Q: The target is a barstar (barnase inhibitor) domain-containing protein from Pseudomonadota.

Target sequence: MLETFFHEGSVRPGFDKEFVSIFDGWLGQENLHRLDEVTDDQFQRINEFMRLVHQHHRLMLADIDANTLLQIEDIDAILQSHAESRDKQSSQFTKVVIPGLEAVFTEEWDYTWIVWHKNNGAVEALDPLITNAGLFHWNDAAGVT

Starting minibinder: MRTIEIVLGNPSEDELVAAMREALREAISNRARVVIEFHKEGVRKNGRPSSDLMRAFEEKAEYISKQSGVEIIVRFAR

Structure prediction before any mutation:
């Protein structure tokens, strides 16, 4: 199952990307300072999103080095505080598989998760959960430059 | 336009991200673009050149460029 989604530690080609973030789109140079102004309450929207997804879907924690996918029973065991997120190395970023949606979540350095998906049905299923958590989502396929 | 050039040998993912963050800070202050050059030996897996690793570095740079609005160009030197 791990090899269905990953090859040599990276998500396989053939997935589309949906970006899920506390920001409403790409920041750009003028707004990049906002990365230094994120509050703990804003960060907790990301954790709430993960809790909502876990309530509706089976989640598997990917460990590339161990070559394992382990079902997440207690989502709070893998969630982190804002301080922990800022202090960890990018090699420790979380990767989660959602088998029922054929989708992968990968954590990024900028308060954004990438949802890697094969079809728009996955995005449609996640949209209300993203919105209810107070987050935004977008993609590059809509002709955004 | 000014260009900020970074040369990396065999970076870990953490070293790459740290170098790019520092380059972004400088690029914004100077209204510059960033060129990141990887030495051939720094883009290896099991002692061999890795196209998957090169692609991963390019994708990371593209992502950071998109978020930051700073032009980032990746080069692989021999």
């Amino acid at each position: 199952m791990l090899e269905t989604f990953f090859h040599e530690g990276s998500v396989r080609p053939g997935f589309d990307k949906e970006f899920v973030s506390i920001f409403d789109g790409w920041l750009g140079q003028e707004n990049l300072h906002r990365l230094d102004e994120v509050t703990d309450d804003q960060f907790q929207r990301i954790n709430e999103f993960m809790r909502l997804v876990h309530q509706h879907h089976r989640l598997m924690l990917a460990d590339i080095d161990a070559n394992t996918l382990l079902q997440i029973e207690d989502i709070d065991a893998i969630l982190q505080s804002h301080a922990e997120s800022r202090d960890k190395q990018s090699s420790q970023f979380t990767k989660v598989v959602i088998p029922g949606l054929e989708a992968v979540f990968t954590e990024e350095w900028d308060y954004t998760w990438i949802v890697w998906h094969k079809n728009n049905g996955a995005v449609e299923a996640l949209d209300p959960l993203i919105t209810n958590a107070g987050l935004f989502h977008w993609n590059d396929a809509a002709g955004v430059t | 336009m000014r260009t900020i050039e970074i040369v990396l040998g065999n970076p870990s993912e953490d070293e790459l991200v740290a170098a790019m963050r520092e380059a972004l800070r400088e690029a914004i202050s100077n209204r510059a673009r960033v060129v990141i050059e990887f030495h051939k030996e720094g883009v290896r897996k099991n002692g061999r050149p890795s196209s998957d690793l090169m692609r991963a570095f390019e994708e990371k740079a593209e992502y950071i460029s998109k978020q930051s609005g700073v032009e980032i160009i990746v080069r692989f030197a021999r």

A: All structures and binding effects here come from computation and are predictions rather than experimental measurements.

Q: What does Q67L do in the binder's second helix?

A: Predicted affinity hardly changes. Glutamine hydrogen-bonds to the target's D110 and the backbone of L27. Leucine gives up those bonds but adds contact with the target's L32 and W109, so nonpolar packing may make up for the loss. The starting design remains the current lead.

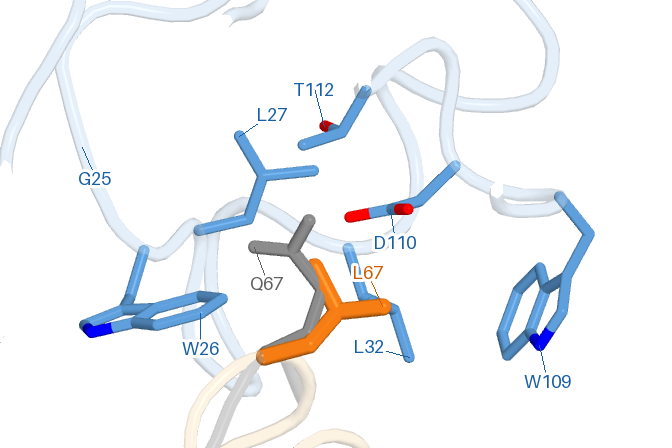
Q67L is shown near target W26, L27, L32, W109 and D110, with the old side chain gray, the new one orange and target residues blue. In every panel, a dashed line is a polar contact in that particular model; the text goes by what most predictions agree on, which may be fewer bonds.

Q: And Q67W at the same position?

A: This is expected to hurt, and Q67 stays. The variant cannot be placed reliably on the target, so its contacts are unknown. A site between target W26, L27 and D110 that accepts glutamine or leucine may lack room for tryptophan's rigid double ring.

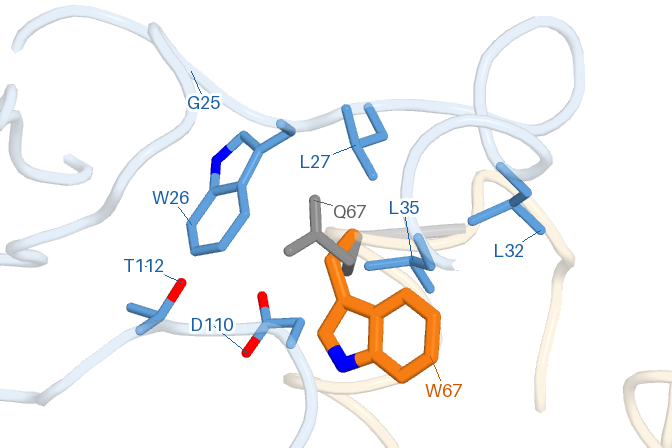
Q67W is shown with target W26, L27, L32 and D110.

Q: How does the neighboring replacement K66Y fare?

A: The modelled interaction gets weaker. Lysine lies against target W26 and forms a salt bridge with D140. Tyrosine still meets W26 and reaches A141, but has no positive charge to offer D140. That probably explains the loss, and lysine is retained.

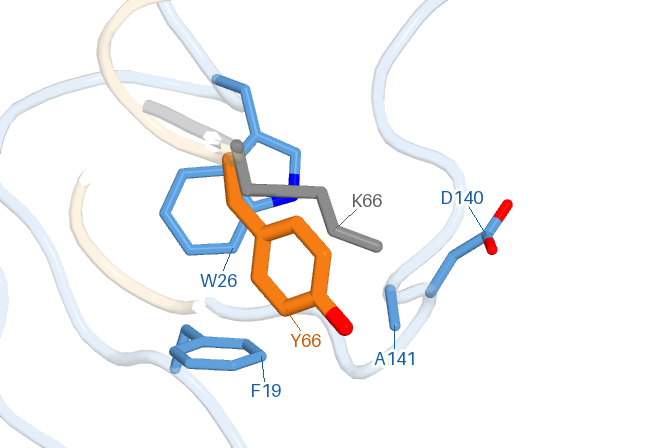
K66Y is shown beside target W26, D140 and A141.

Q: What about E13D, in the first helix?

A: The predicted effect is neutral. Glutamate rests against target S90, which the shorter aspartate only grazes. The charge is preserved, and this contact seems to contribute little. The current lead keeps E13.

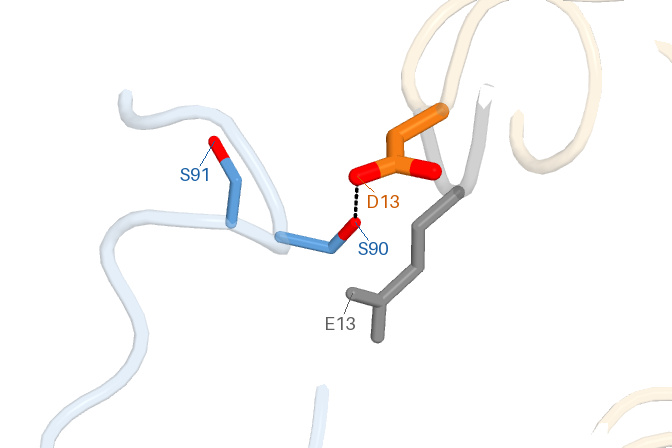
E13D is shown near target S90 and S91.

Q: What happens with V70K, in the loop after the second helix?

A: Predicted affinity decreases, so V70 stays. Valine sits against target Q29. Lysine keeps that contact and adds a hydrogen bond, but the binder's G69 loses its backbone bond to Q29. The new bond apparently fails to compensate for disturbing the loop's fit.

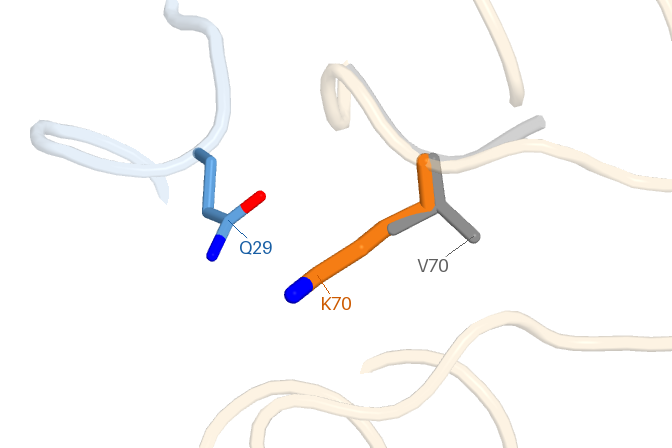
V70K is shown next to target Q29.

Q: How does V17L in the first helix compare?

A: The modelled interaction is about as strong as before. Valine just brushes target S90, whereas leucine reaches W109, and binder I28 gains contact with target Q29. Meanwhile, binder D14 loses its hydrogen bonds to target S91. These changes may cancel, and the replacement is not adopted.

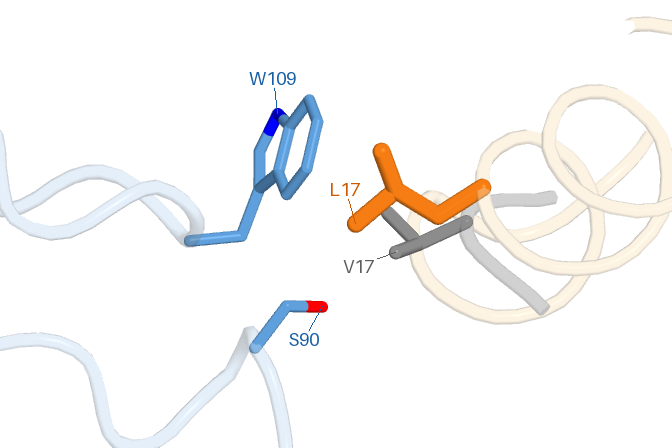
V17L is shown with target S90 and W109.

Q: What comes of V17A+D52N+G69N+V70Y?

A: The predicted effect is strongly negative, and all four are dropped. No dependable binding arrangement emerges. D52N removes a negative charge near target E8, while G69N and V70Y enlarge both loop residues that meet target Q29. Crowding there is plausible, but no single replacement can be blamed.

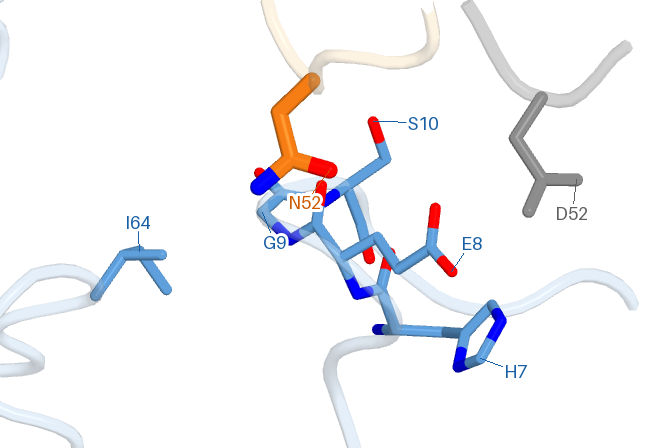
D52N is shown near target H7, E8, G9 and S10, with the variant overlaid on the earlier design's pose.

Q: What does V70A do on its own?

A: It is expected to hurt. Alanine loses valine's contact with target Q29, binder G69 again loses its bond to Q29, and binder K45 leaves target E8. Since both a longer and a shorter side chain break the G69 bond, valine's compact, branched shape may help position the loop. The current lead is unchanged.

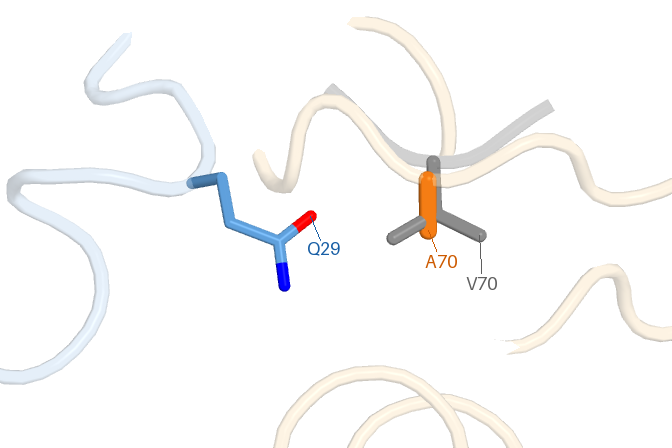
V70A is shown beside target Q29.

Q: And D14S, in the first helix?

A: Predicted affinity increases, making this variant the current lead. Aspartate touches target Q89 and hydrogen-bonds to S90 and S91. Serine instead lies against target K88 and bonds to its backbone. Binder E13 and V17 now both meet target F93, and E13 forms a salt bridge with target K95. The small polar side chain seems to let the helix settle against better partners, despite giving up several hydrogen bonds.

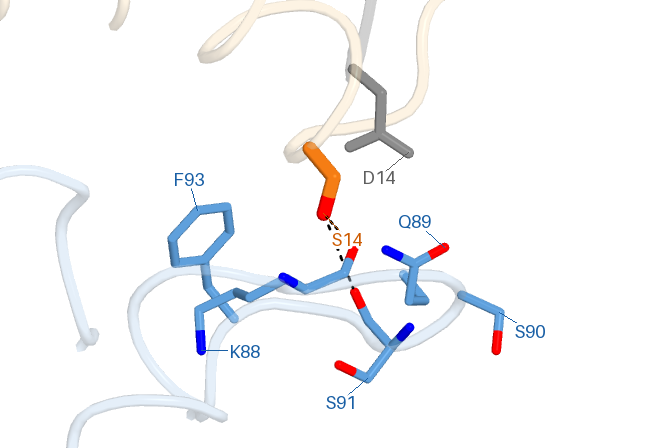
D14S is shown with target K88, Q89, S90, S91 and F93.

Q: With S14 in place, what does E13Q do?

A: The modelled interaction gets much weaker, and E13 stays. Glutamine still touches target F93 and makes a backbone hydrogen bond to S90, but the salt bridge with K95 disappears. Binder V17 also leaves target F93, and binder Q67 leaves target W109. Glutamine is nearly glutamate's size, which points to charge as the important feature. The earlier E13D kept that charge and came before this bridge existed.

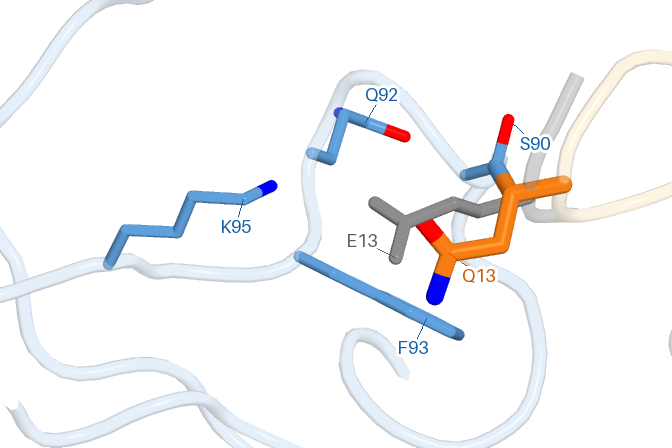
E13Q is shown near target S90, F93 and K95.

Q: How does the loop replacement K45Y fare?

A: Its predicted effect is positive, and Y45 joins the current lead. Lysine and tyrosine both lie against target E8, so the contacts do not explain the gain. The ring may offer a broader, less flexible surface, and lysine has no salt bridge here to lose.

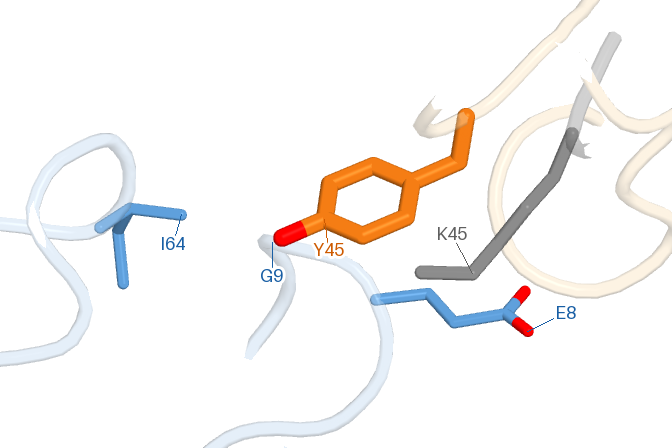
K45Y is shown near target E8 and G9.

Q: What about L16F+H39R+D52A+Y63H?

A: Together they are expected to help, and all four enter the current lead. Binder positions 16 and 39 have no lasting hold on the target before or after. In the second helix, D52A gives up a hydrogen bond to target H7 but removes a negative charge near E8, leaving only light contact with H7, E8 and S10.

Histidine at binder position 63 keeps tyrosine's contacts with target F19, W26, E108 and I114, along with the hydrogen bond to D110, though it no longer reaches W109. Binder K66 also gains packing against target D140. Relief of charge repulsion could contribute, as could the smaller ring's fit, but neither is isolated.

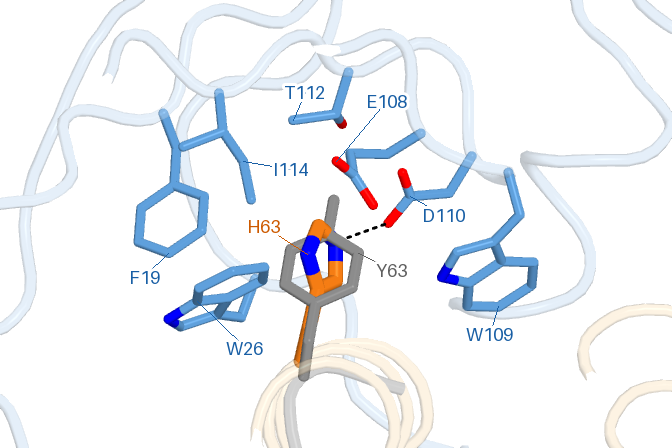
Y63H is shown among target F19, W26, E108, W109, D110 and I114.

Q: What is the effect of S51E in the second helix?

A: Predicted affinity decreases sharply, so S51 is kept. Neither side chain makes persistent contact with the target, leaving the cause unclear. Binder Q67 gains a hydrogen bond to target T112 but leaves W109, while binder Y45 and H63 lose packing against target E8 and D110, respectively. The added bulk or charge may disturb the interface indirectly.

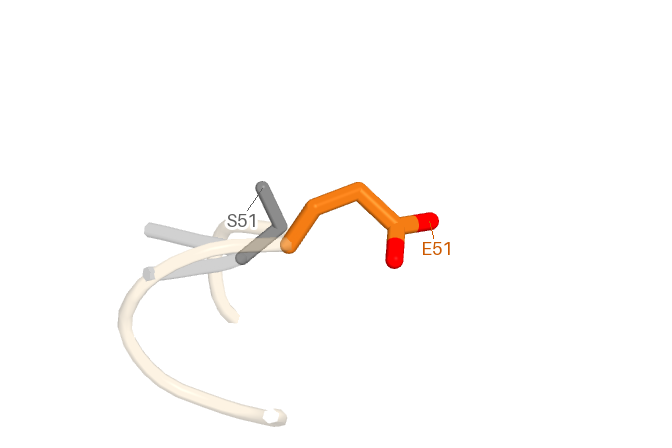
S51E is shown with no target residue near enough to be drawn.

Q: How does L24A+I28V+A56N+S68A compare?

A: The modelled interaction gets weaker, and the set is discarded. In the first helix, L24A removes a contact with target W109, although binder R21 now reaches that ring, and V28 still meets target Q29. In the second helix, N56 makes fuller contact with target S10, while A68 preserves serine's backbone bond to Q29 and contact with L32. Losing leucine's nonpolar surface against W109 is a reasonable suspect, but the combination cannot establish it.

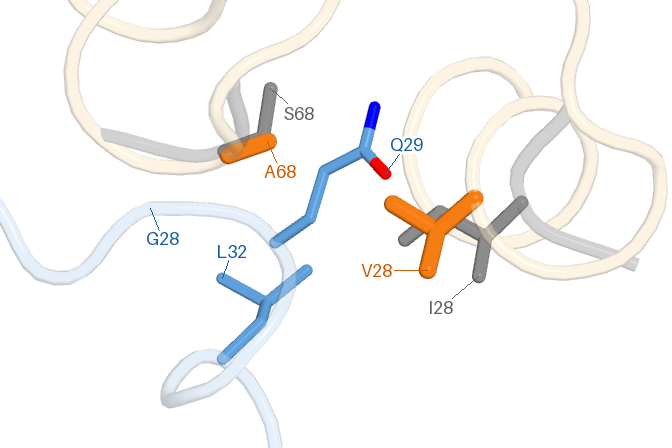
S68A and I28V are shown with target G28, Q29 and L32.

Q: And I28L alone?

A: Predicted affinity is essentially unchanged. Both side chains rest against target Q29, suggesting that this spot tolerates either branching pattern. The current lead retains isoleucine.

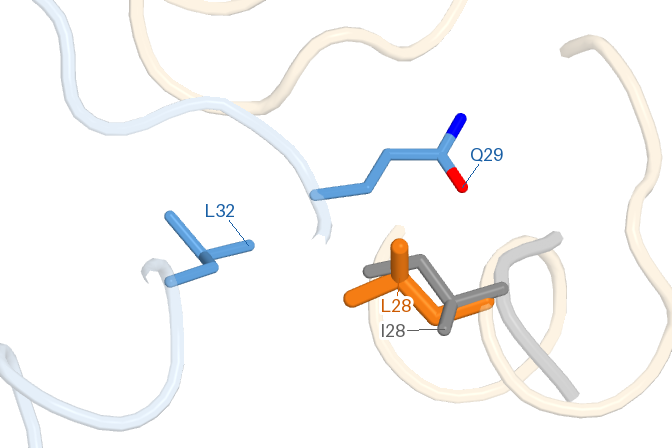
I28L is shown beside target Q29 and L32.

Q: What happens with E13A+A52S+E59R+S68E?

A: This combination is expected to hurt badly and is not carried forward. Its position on the target is too uncertain to assign contacts. E13A removes the charge that pairs with target K95, echoing E13Q. However, S68E also puts a charge beside nonpolar target L32, E59R reverses one near target K17, and A52S adds a hydroxyl near target E8. Their contributions cannot be separated.

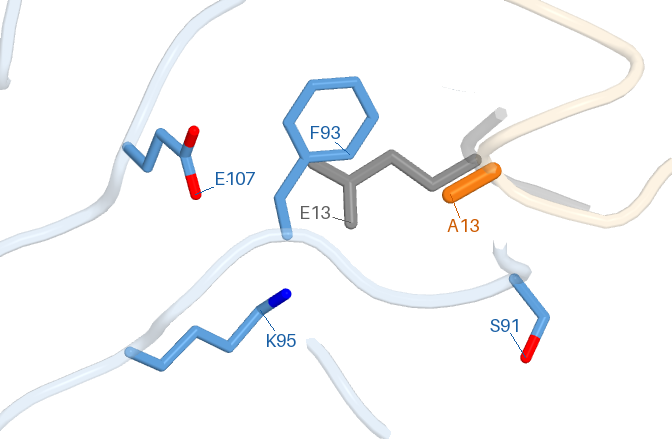
E13A is shown near target F93, K95 and E107, with the variant superimposed on the earlier design's pose.

Q: What does R78Q do at the binder's C-terminus?

A: The predicted effect is negligible. Neither residue engages the target consistently, which fits the lack of change. R78 stays.

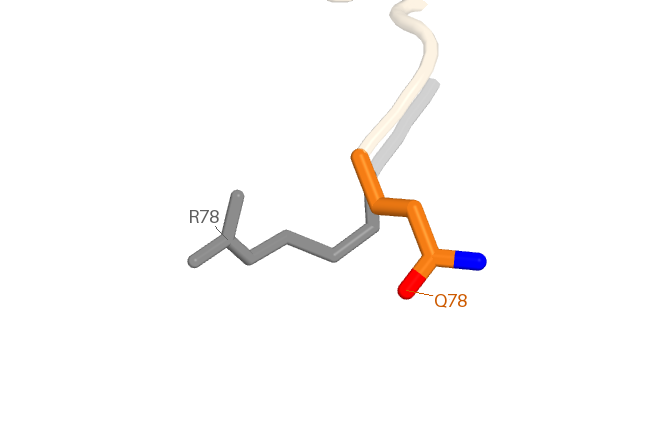
R78Q is shown without target residues, as none lies close enough.

Q: What about L53I+R55Q+I64L+G69K?

A: Predicted affinity decreases greatly, and the current lead stands. The binder shifts on the target. L53I loses faint contacts with target E8 and S10, and R55Q trades a glancing contact with P13 for one with S10. I64L loses target W109, while K69 keeps the backbone bond to Q29 and adds contact with G28. Binder E13 also loses its bridge to target K95, and binder V17 leaves target F93. These losses probably matter, though which replacement triggers the shift is unresolved.

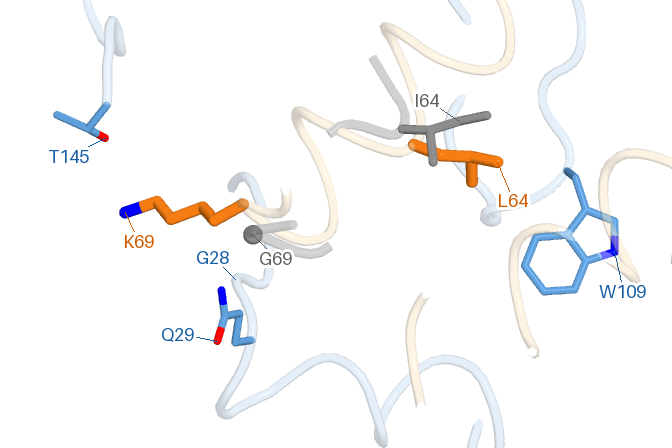
G69K and I64L are shown with target G28, Q29 and W109.

Q: Which design comes out best overall?

A: It is the one carrying D14S+L16F+H39R+K45Y+D52A+Y63H, whose modelled interaction is far stronger than the starting design's, with a confidently predicted interface.

Its sequence is: MRTIEIVLGNPSESEFVAAMREALREAISNRARVVIEFRKEGVRYNGRPSSALMRAFEEKAEHISKQSGVEIIVRFAR

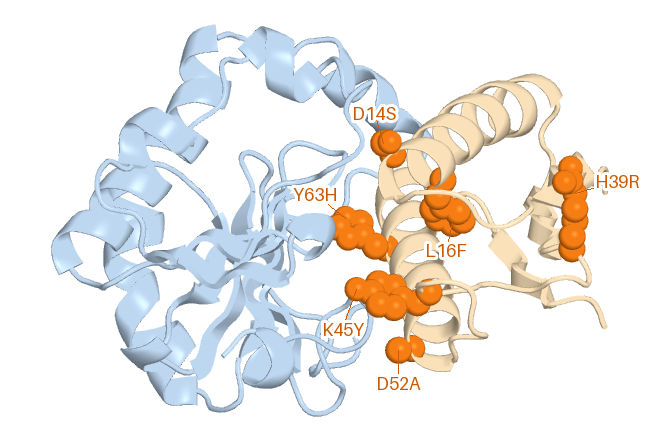
The final complex is shown with the target pale blue, the binder pale orange and side chains that differ from the start as orange spheres.

Q: What does this target want from a binder?

A: The predictions favor a second helix that combines packing with well-placed polar groups. At binder position 63, histidine or tyrosine fits among target F19, W26 and I114 while bonding to D110. Binder K60 and K66 supply positive charges for target E108 and D140. Position 67 accepts glutamine or leucine, and the backbones of binder S68 and G69 bond to target Q29, with V70 alongside.

In the first helix, they favor serine at 14 and glutamate at 13, which pairs with target K95. Nonpolar binder V17, L24 and I64 cover target W109, with V17 also reaching F93. Near target E8, tyrosine is favored at binder position 45, and alanine may suit 52, though it succeeds only as part of a group.

The predictions argue against neutralizing binder E13, exchanging K66 for tyrosine, putting tryptophan at 67, or replacing V70 with lysine or alanine. They also disfavor glutamate at binder position 51, even though it has no direct partner on the target.